Student: The target is a NusG-like N-terminal domain-containing protein. Which site does this 69-residue minibinder occupy?

Target sequence: MEWFAVYTRPRQERVAREHLQRQGFDCFLPLAENPYQKLRRQKLRAEPLFPRYLFLQAEPGRQNLAVVRSTRGAVDLVRTGCSLLQVDAGVIQALRSRQDDATGLIRLAPDPVRVGDRVQVFTGPLAGLEGVLAERCGETRAMLMLGLLGRSTLVEVDALALKRAV

Starting binder: MSSSSISARIGRIASRLSSRYLPLFEKAVRAAREDDDDDDDDYSEEERELRALYLAEFLLELSNEEENQ

Folding the sequences together gives this model.
């Protein structure tokens, strides 16, 4: 049994999964809450982590993979050169290890940032800056401390635009 | 941070990924940049680049965690 990637029609990942599963394939469609929904203050919705892709486990010698092309929502198996793209089972396991047991969603930001964490601004006019979170003022405001050439500077940033730096 | 700066950072992440993540990374990042679905909202070029960067950083985190396990 090996893992493959299926390319789907736009916004038909769930449809493709349902129909491929009915044909006897084990499918994995990783879903997550889109971080841009937080930046736009919209309700969070589960979206495919990899737009237009899902993963399919199959045994090529025993299962007819050609049926993927005729499956509703699916376009084809993904290729690299002349061969099917095989997805390492360890990659699939790593994605599953990030699934929340209660929701089934992949956790993209596993822990909220805390004062003292090294953080990065990932959107807005200050995108790309890194520093230490000095203060959090409610849900939307935070003070980021930048260390520039031995000088500390505090900058107010949107708390929702921060992520923990690695 | 401009779109060109975000793209450069995505490229640097690609060079740090383990080989088993790289083919998936390339496909997924391209899809995140080129999704023109008008029904979901008006995503700017910068927002699509940020979506791609966020996915790239997530994949790098997964790649690094596997090496440490």
């Amino acid at each position: 049994m090996e893992w493959f990637a299926v390319y789907t029609r736009p916004r038909q990942e769930r449809v493709a999964r349902e129909h491929l599963q009915r044909q006897g394939f084990d499918c994995f469609l990783p879903l997550a809450e889109n971080p841009y929904q937080k930046l736009r203050r919209q309700k969070l919705r589960a979206e495919p982590l990899f737009p237009r892709y899902l993963f399919l486990q199959a045994e090529p010698g025993r299962q007819n993979l050609a049926v993927v092309r005729s499956t509703r929502g699916a376009v084809d198996l993904v290729r690299t050169g002349c061969s099917l793209l095989q997805v390492d089972a360890g990659v699939i396991q790593a994605l599953r290890s990030r699934q929340d047991d209660a929701t089934g969603l992949i956790r993209l930001a596993p822990d909220p940032v805390r004062v003292g964490d090294r953080v990065q601004v990932f959107t807005g006019p200050l995108a790309g800056l890194e520093g230490v979170l000095a203060e959090r003022c409610g849900e939307t405001r935070a003070m980021l401390m930048l260390g520039l050439l031995g000088r500390s500077t505090l900058v107010e940033v949107d708390a929702l635009a921060l992520k923990r730096a690695v | 941070m401009s779109s060109s700066s975000i793209s450069a950072r995505i490229g640097r992440i690609a060079s740090r990924l383990s080989s088993r993540y790289l083919p998936l990374f390339e496909k997924a990042v391209r899809a995140a940049r080129e999704d023109d679905d008008d029904d979901d909202d008006d995503y700017s070029e910068e927002e699509r680049e940020l979506r791609a960067l966020y996915l790239a950083e997530f994949l790098l985190e997964l790649s690094n965690e596997e090496e440490n396990q």

Tutor: It lies across target helices, strands and loops, mostly using its own second and third helices. Every structure and outcome here is computed, so the rankings reflect predictions rather than measured affinities.

Student: The first step is D39E, at a binder loop aspartate that grazes target Arg11. What happens?

Tutor: It ranks about the same, so the start remains the working design. Glu39 makes no lasting contact, suggesting that the original one matters little.

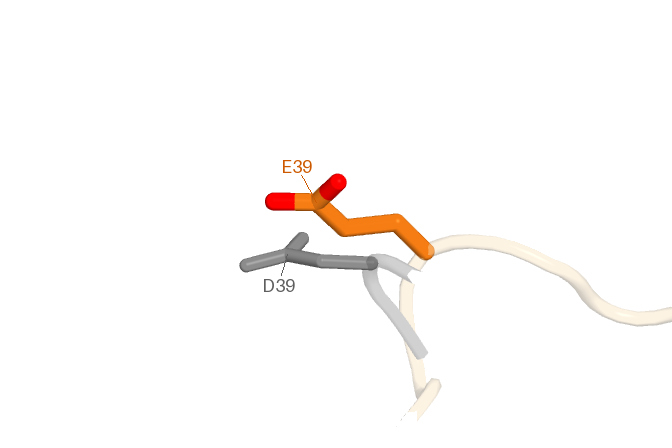
D39E with the old binder laid onto the new pose, old side chain gray and new orange; target residues, otherwise blue, are too distant to draw. In every panel, a dashed line is a polar contact in that particular model; the text counts only contacts that most of the models share.

Student: And E65M? That helix 3 glutamate forms a salt bridge with target Arg98.

Tutor: Predicted affinity is essentially unchanged, and Glu65 stays. Methionine only brushes Arg98, so this bridge seems dispensable.

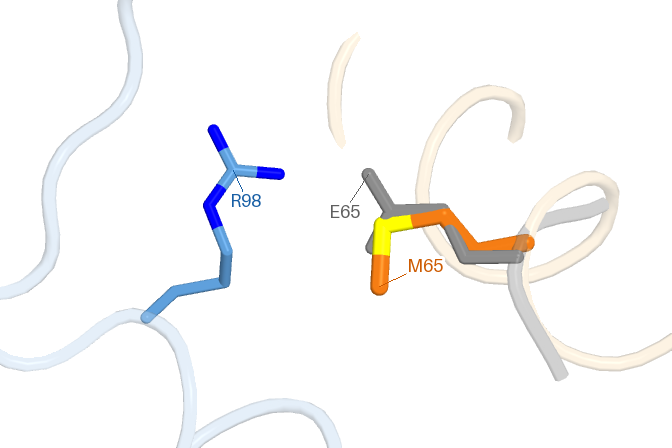
E65M beside target Arg98.

Student: In helix 2, binder Arg20 pairs with target Asp88 and rests on Val91. What does R20N do?

Tutor: The ranking holds about level, so Arg20 stays. The binder shifts and asparagine hydrogen-bonds to Asp88, perhaps standing in for the salt bridge.

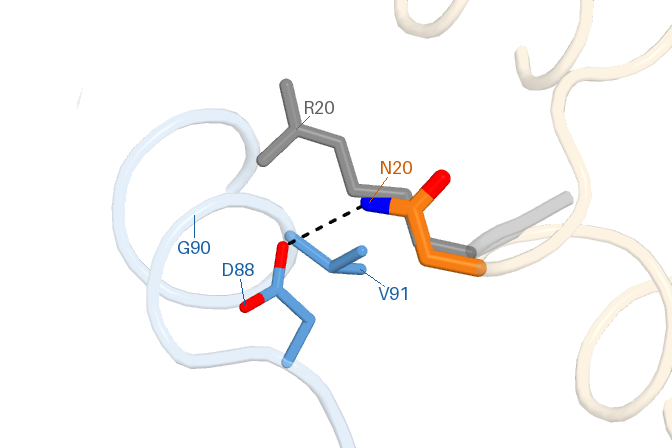
R20N with target Asp88, Gly90 and Val91.

Student: What about Y54A, where a helix 3 tyrosine lies against target Pro35, Leu108 and Lys163?

Tutor: Predicted binding is stronger, and Y54A enters the working design. Alanine hardly reaches Leu108, but the binder resettles and its Arg51 hydrogen-bonds to the backbone of target Pro48. The bulky ring may have obstructed that arrangement.

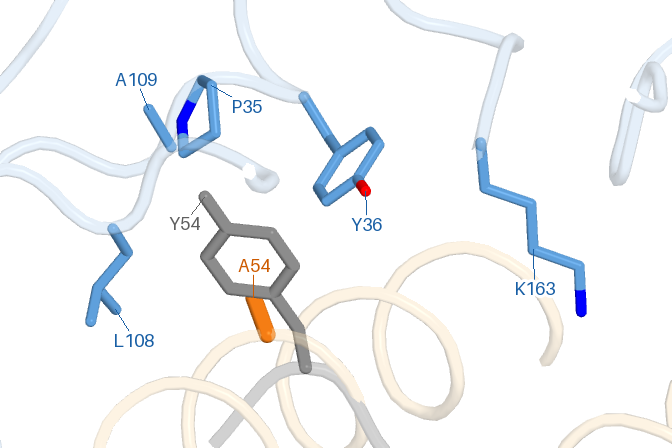
Y54A with target Pro35, Leu108 and Lys163.

Student: One turn along, binder Phe58 nestles among target Leu95, Arg98, Ile106 and Leu108. How does F58H fare?

Tutor: It ranks worse. In a shifted pose, histidine hydrogen-bonds to the backbone of target Arg107 but leaves Leu95 and Arg98. A polar ring probably suits this largely hydrophobic pocket less well.

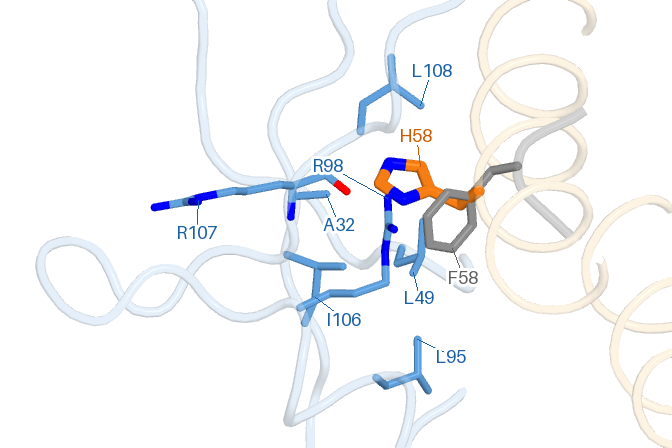
F58H with target Leu95, Arg98, Ile106, Arg107 and Leu108.

Student: Binder Leu55, on the same helix, touches target Leu49. What comes of L55F?

Tutor: Predicted binding is far weaker. The ring reaches target Leu108 as well as Leu49, but binder Arg51 loses its bond to target Pro48. The extra bulk may disturb the neighbouring fit.

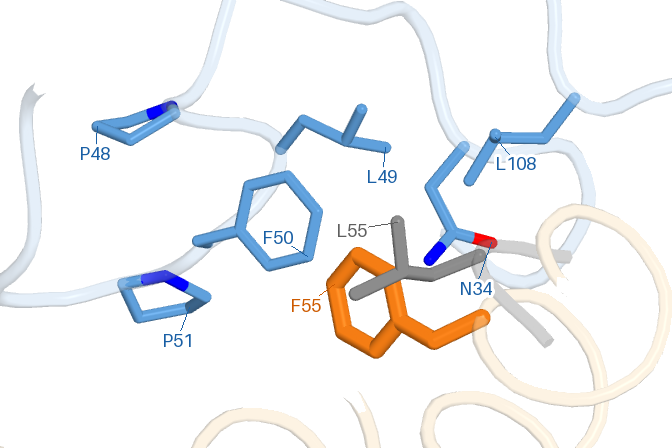
L55F with target Pro48, Leu49 and Leu108.

Student: And A31P, at a helix 2 alanine resting on target Pro51?

Tutor: It ranks far lower, with no reliable placement on the target. Proline lacks the backbone amide hydrogen that helices depend on, so it probably distorts this one.

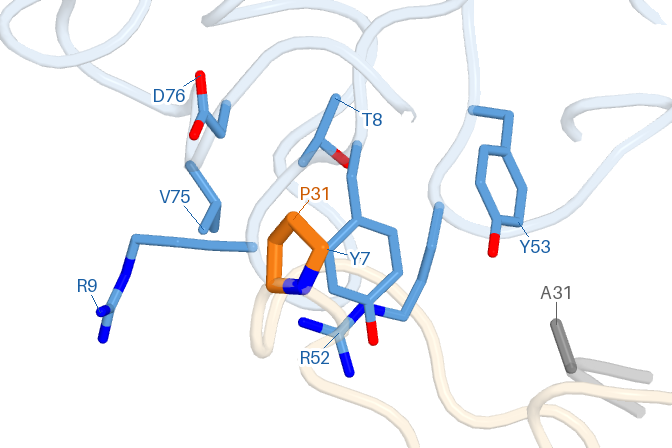
A31P laid onto the earlier pose, near target Tyr7, Arg52 and Tyr53.

Student: What about A28P, a turn earlier, where alanine meets target Phe50?

Tutor: Predicted affinity is much lower. The binding arrangement becomes uncertain, and a disrupted helix is again the likely cause.

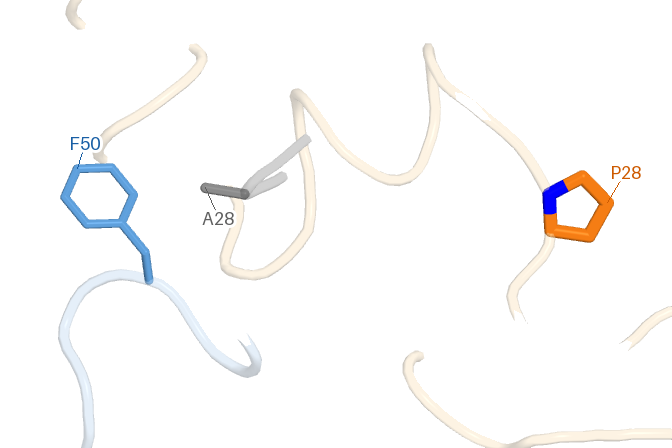
A28P laid onto the earlier pose, beside target Phe50.

Student: F58A puts a methyl group where the ring meets target Leu95 and Ile106. What follows?

Tutor: The variant is predicted to bind far more weakly. No dependable pose emerges, plausibly because alanine leaves the pocket unfilled.

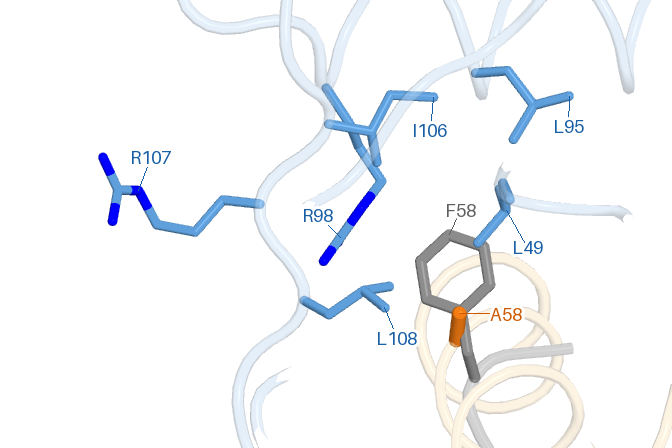
F58A with target Leu95, Arg98, Ile106 and Leu108.

Student: Binder Leu24, in helix 2, sits against target Phe50 and Phe55. How does L24R rank?

Tutor: Far worse, and the binder cannot be placed with confidence. Burying a charge against this nonpolar patch probably costs too much in lost hydration.

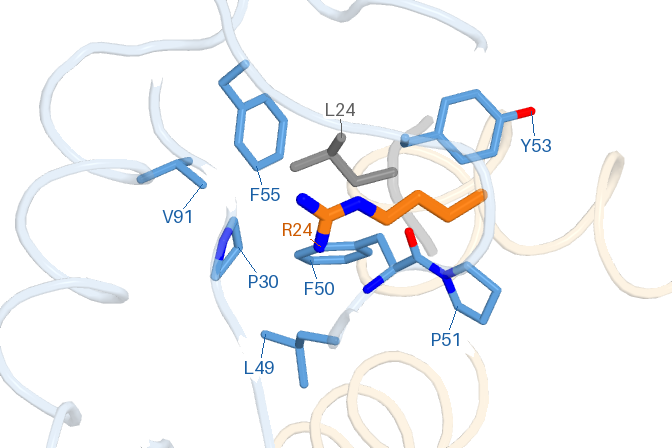
L24R laid onto the earlier pose, near target Phe50, Phe55 and Val91.

Student: And F58G, removing the side chain that spans target Leu95 to Leu108?

Tutor: Predicted binding is much weaker. Glycine scarcely meets Leu108, the binder moves, and its Arg51 lets go of target Pro48. Lost packing and a floppier helix could both contribute.

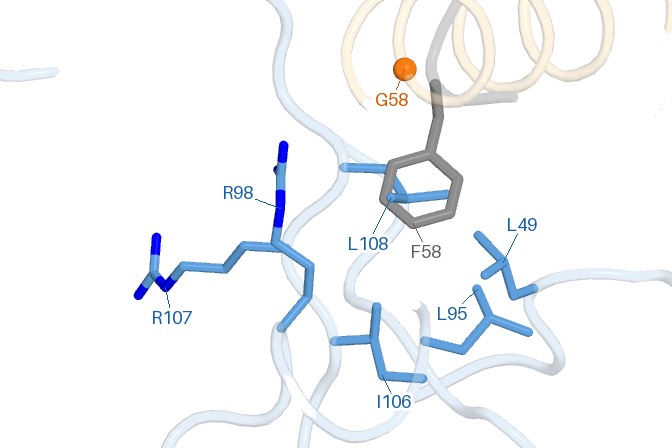
F58G with target Leu95, Ile106 and Leu108.

Student: R20I replaces the arginine contacting target Asp88 and Val91. What does that mutation do?

Tutor: It ranks far lower and yields no trustworthy pose. Asparagine is tolerated and can hydrogen-bond to Asp88, while isoleucine cannot, so a polar partner may matter more here than a positive charge.

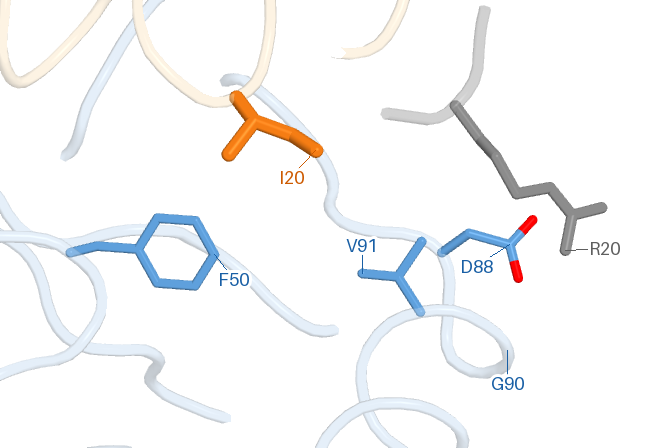
R20I laid onto the earlier pose, near target Asp88 and Val91.

Student: What of F58R, where the old ring lies against target Arg98 and its hydrophobic neighbours?

Tutor: Predicted affinity is far lower, with the placement unresolved. Arginine is large, but its charge is presumably unwelcome in a greasy pocket bordered by another arginine.

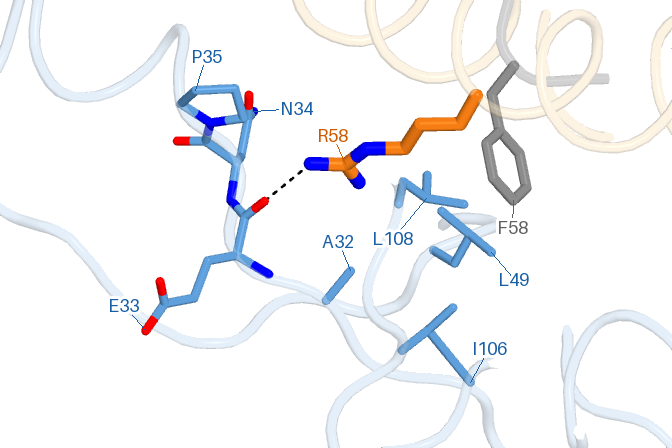
F58R with target Leu49, Ile106 and Leu108.

Student: And F58N, putting an amide in that same pocket?

Tutor: It ranks much worse. The binder shifts, and asparagine touches target Leu49 and Leu108 but misses Leu95, Arg98 and Ile106. It seems both too small and too polar.

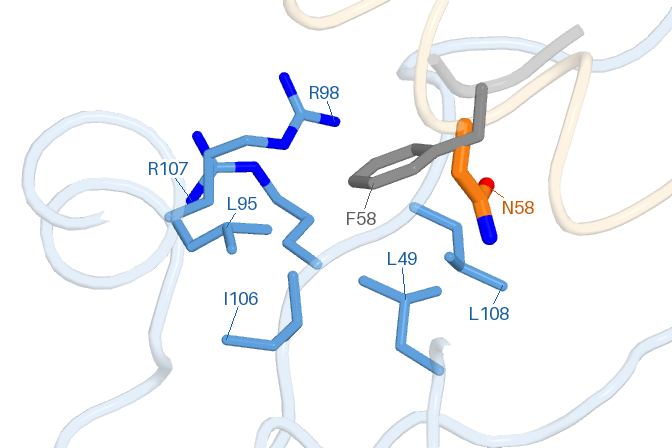
F58N with target Leu49, Leu95, Ile106 and Leu108.

Student: How does L55H do, at the leucine touching target Leu49?

Tutor: It is predicted to bind more weakly, so the working design still carries only Y54A. Histidine hydrogen-bonds to the Leu49 backbone, but the pose changes and binder Glu47 loses its salt bridge to target Arg40. As with phenylalanine, a ring may fit less well than leucine.

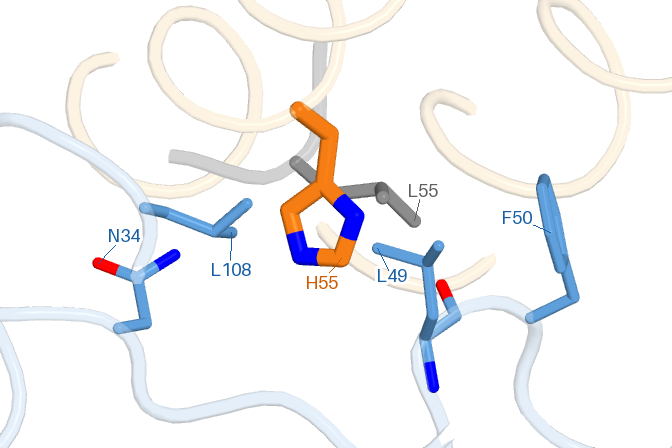
L55H with target Leu49, Phe50 and Leu108.

Student: Binder Tyr21, in helix 2, leans on target Val91. What happens with Y21W?

Tutor: Predicted affinity is higher, and the mutation is kept. Tryptophan covers target Val91, Ala94 and Leu95, while binder Leu24 gains target Val87. The broader ring probably buries more of that nonpolar helix face.

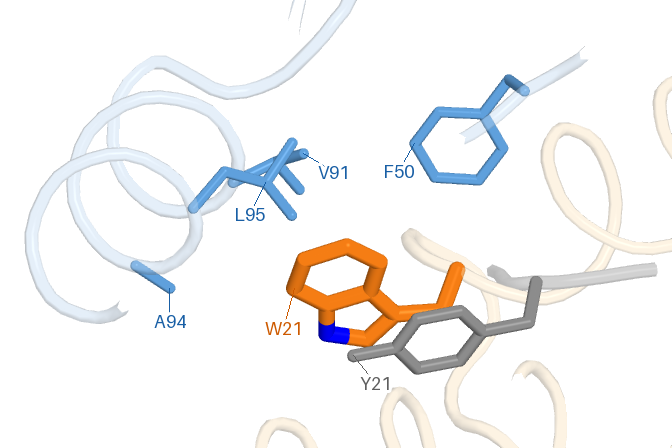
Y21W with target Val91, Ala94 and Leu95.

Student: And K27L, where a helix 2 lysine lies along target Tyr53 and Val78?

Tutor: This variant is predicted to bind more tightly and becomes the working design. Leucine keeps those contacts and adds target Ala5, Phe50, Phe55 and Leu85. It likely fills this hydrophobic hollow without the cost of bringing in a charge.

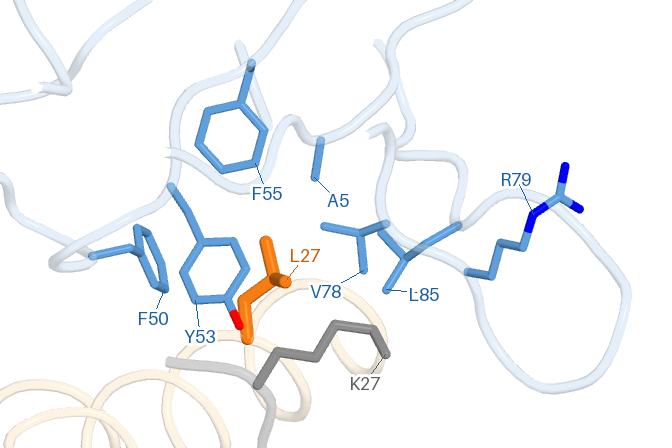
K27L with target Ala5, Phe50, Tyr53, Phe55, Val78 and Leu85.

Student: In helix 1, binder Arg9 now forms a salt bridge with target Asp111 and lies against the like-charged Arg164. What does R9A do?

Tutor: It ranks lower, so Arg9 stays. Alanine has no stable contact, the pose shifts, and binder Leu24 and Leu27 lose target Val87 and Phe50, respectively. Arginine may steady the binder enough to outweigh any repulsion.

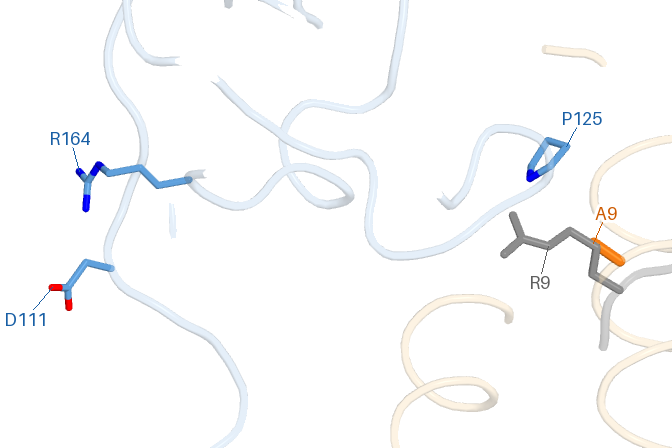
R9A with target Asp111, Pro125 and Arg164.

Student: Which design is best overall?

Tutor: Y21W/K27L/Y54A, which ranks far better than the start and has a confidently predicted interface.

Its sequence: MSSSSISARIGRIASRLSSRWLPLFELAVRAAREDDDDDDDDYSEEERELRALALAEFLLELSNEEENQ

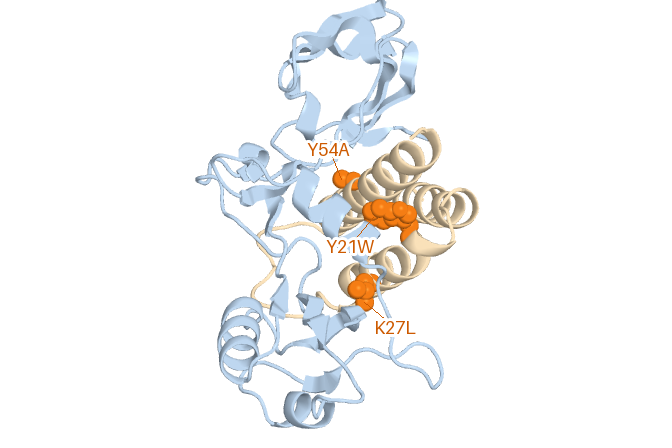
The final complex, target pale blue and binder pale orange, with the Y21W/K27L/Y54A side chains as orange spheres.

Student: So what does this target want from a binder?

Tutor: The predictions favor a hydrophobic face on helix 2: tryptophan at 21 against target Val91 and Ala94, and leucines at 24 and 27 around target Phe50 and Phe55. On helix 3, they favor phenylalanine at 58 in the pocket of target Leu95, Arg98, Ile106 and Leu108, leucine at 55, and a small alanine at 54.

Around that core, they favor a polar partner for target Asp88 at binder position 20 and arginine at 9 for target Asp111, while binder positions 39 and 65 tolerate the mutations tried. They disfavor proline at 28 or 31, a positive charge at 24, isoleucine at 20, rings at 55, and small or polar residues at 58, even when a replacement brings a new hydrogen bond.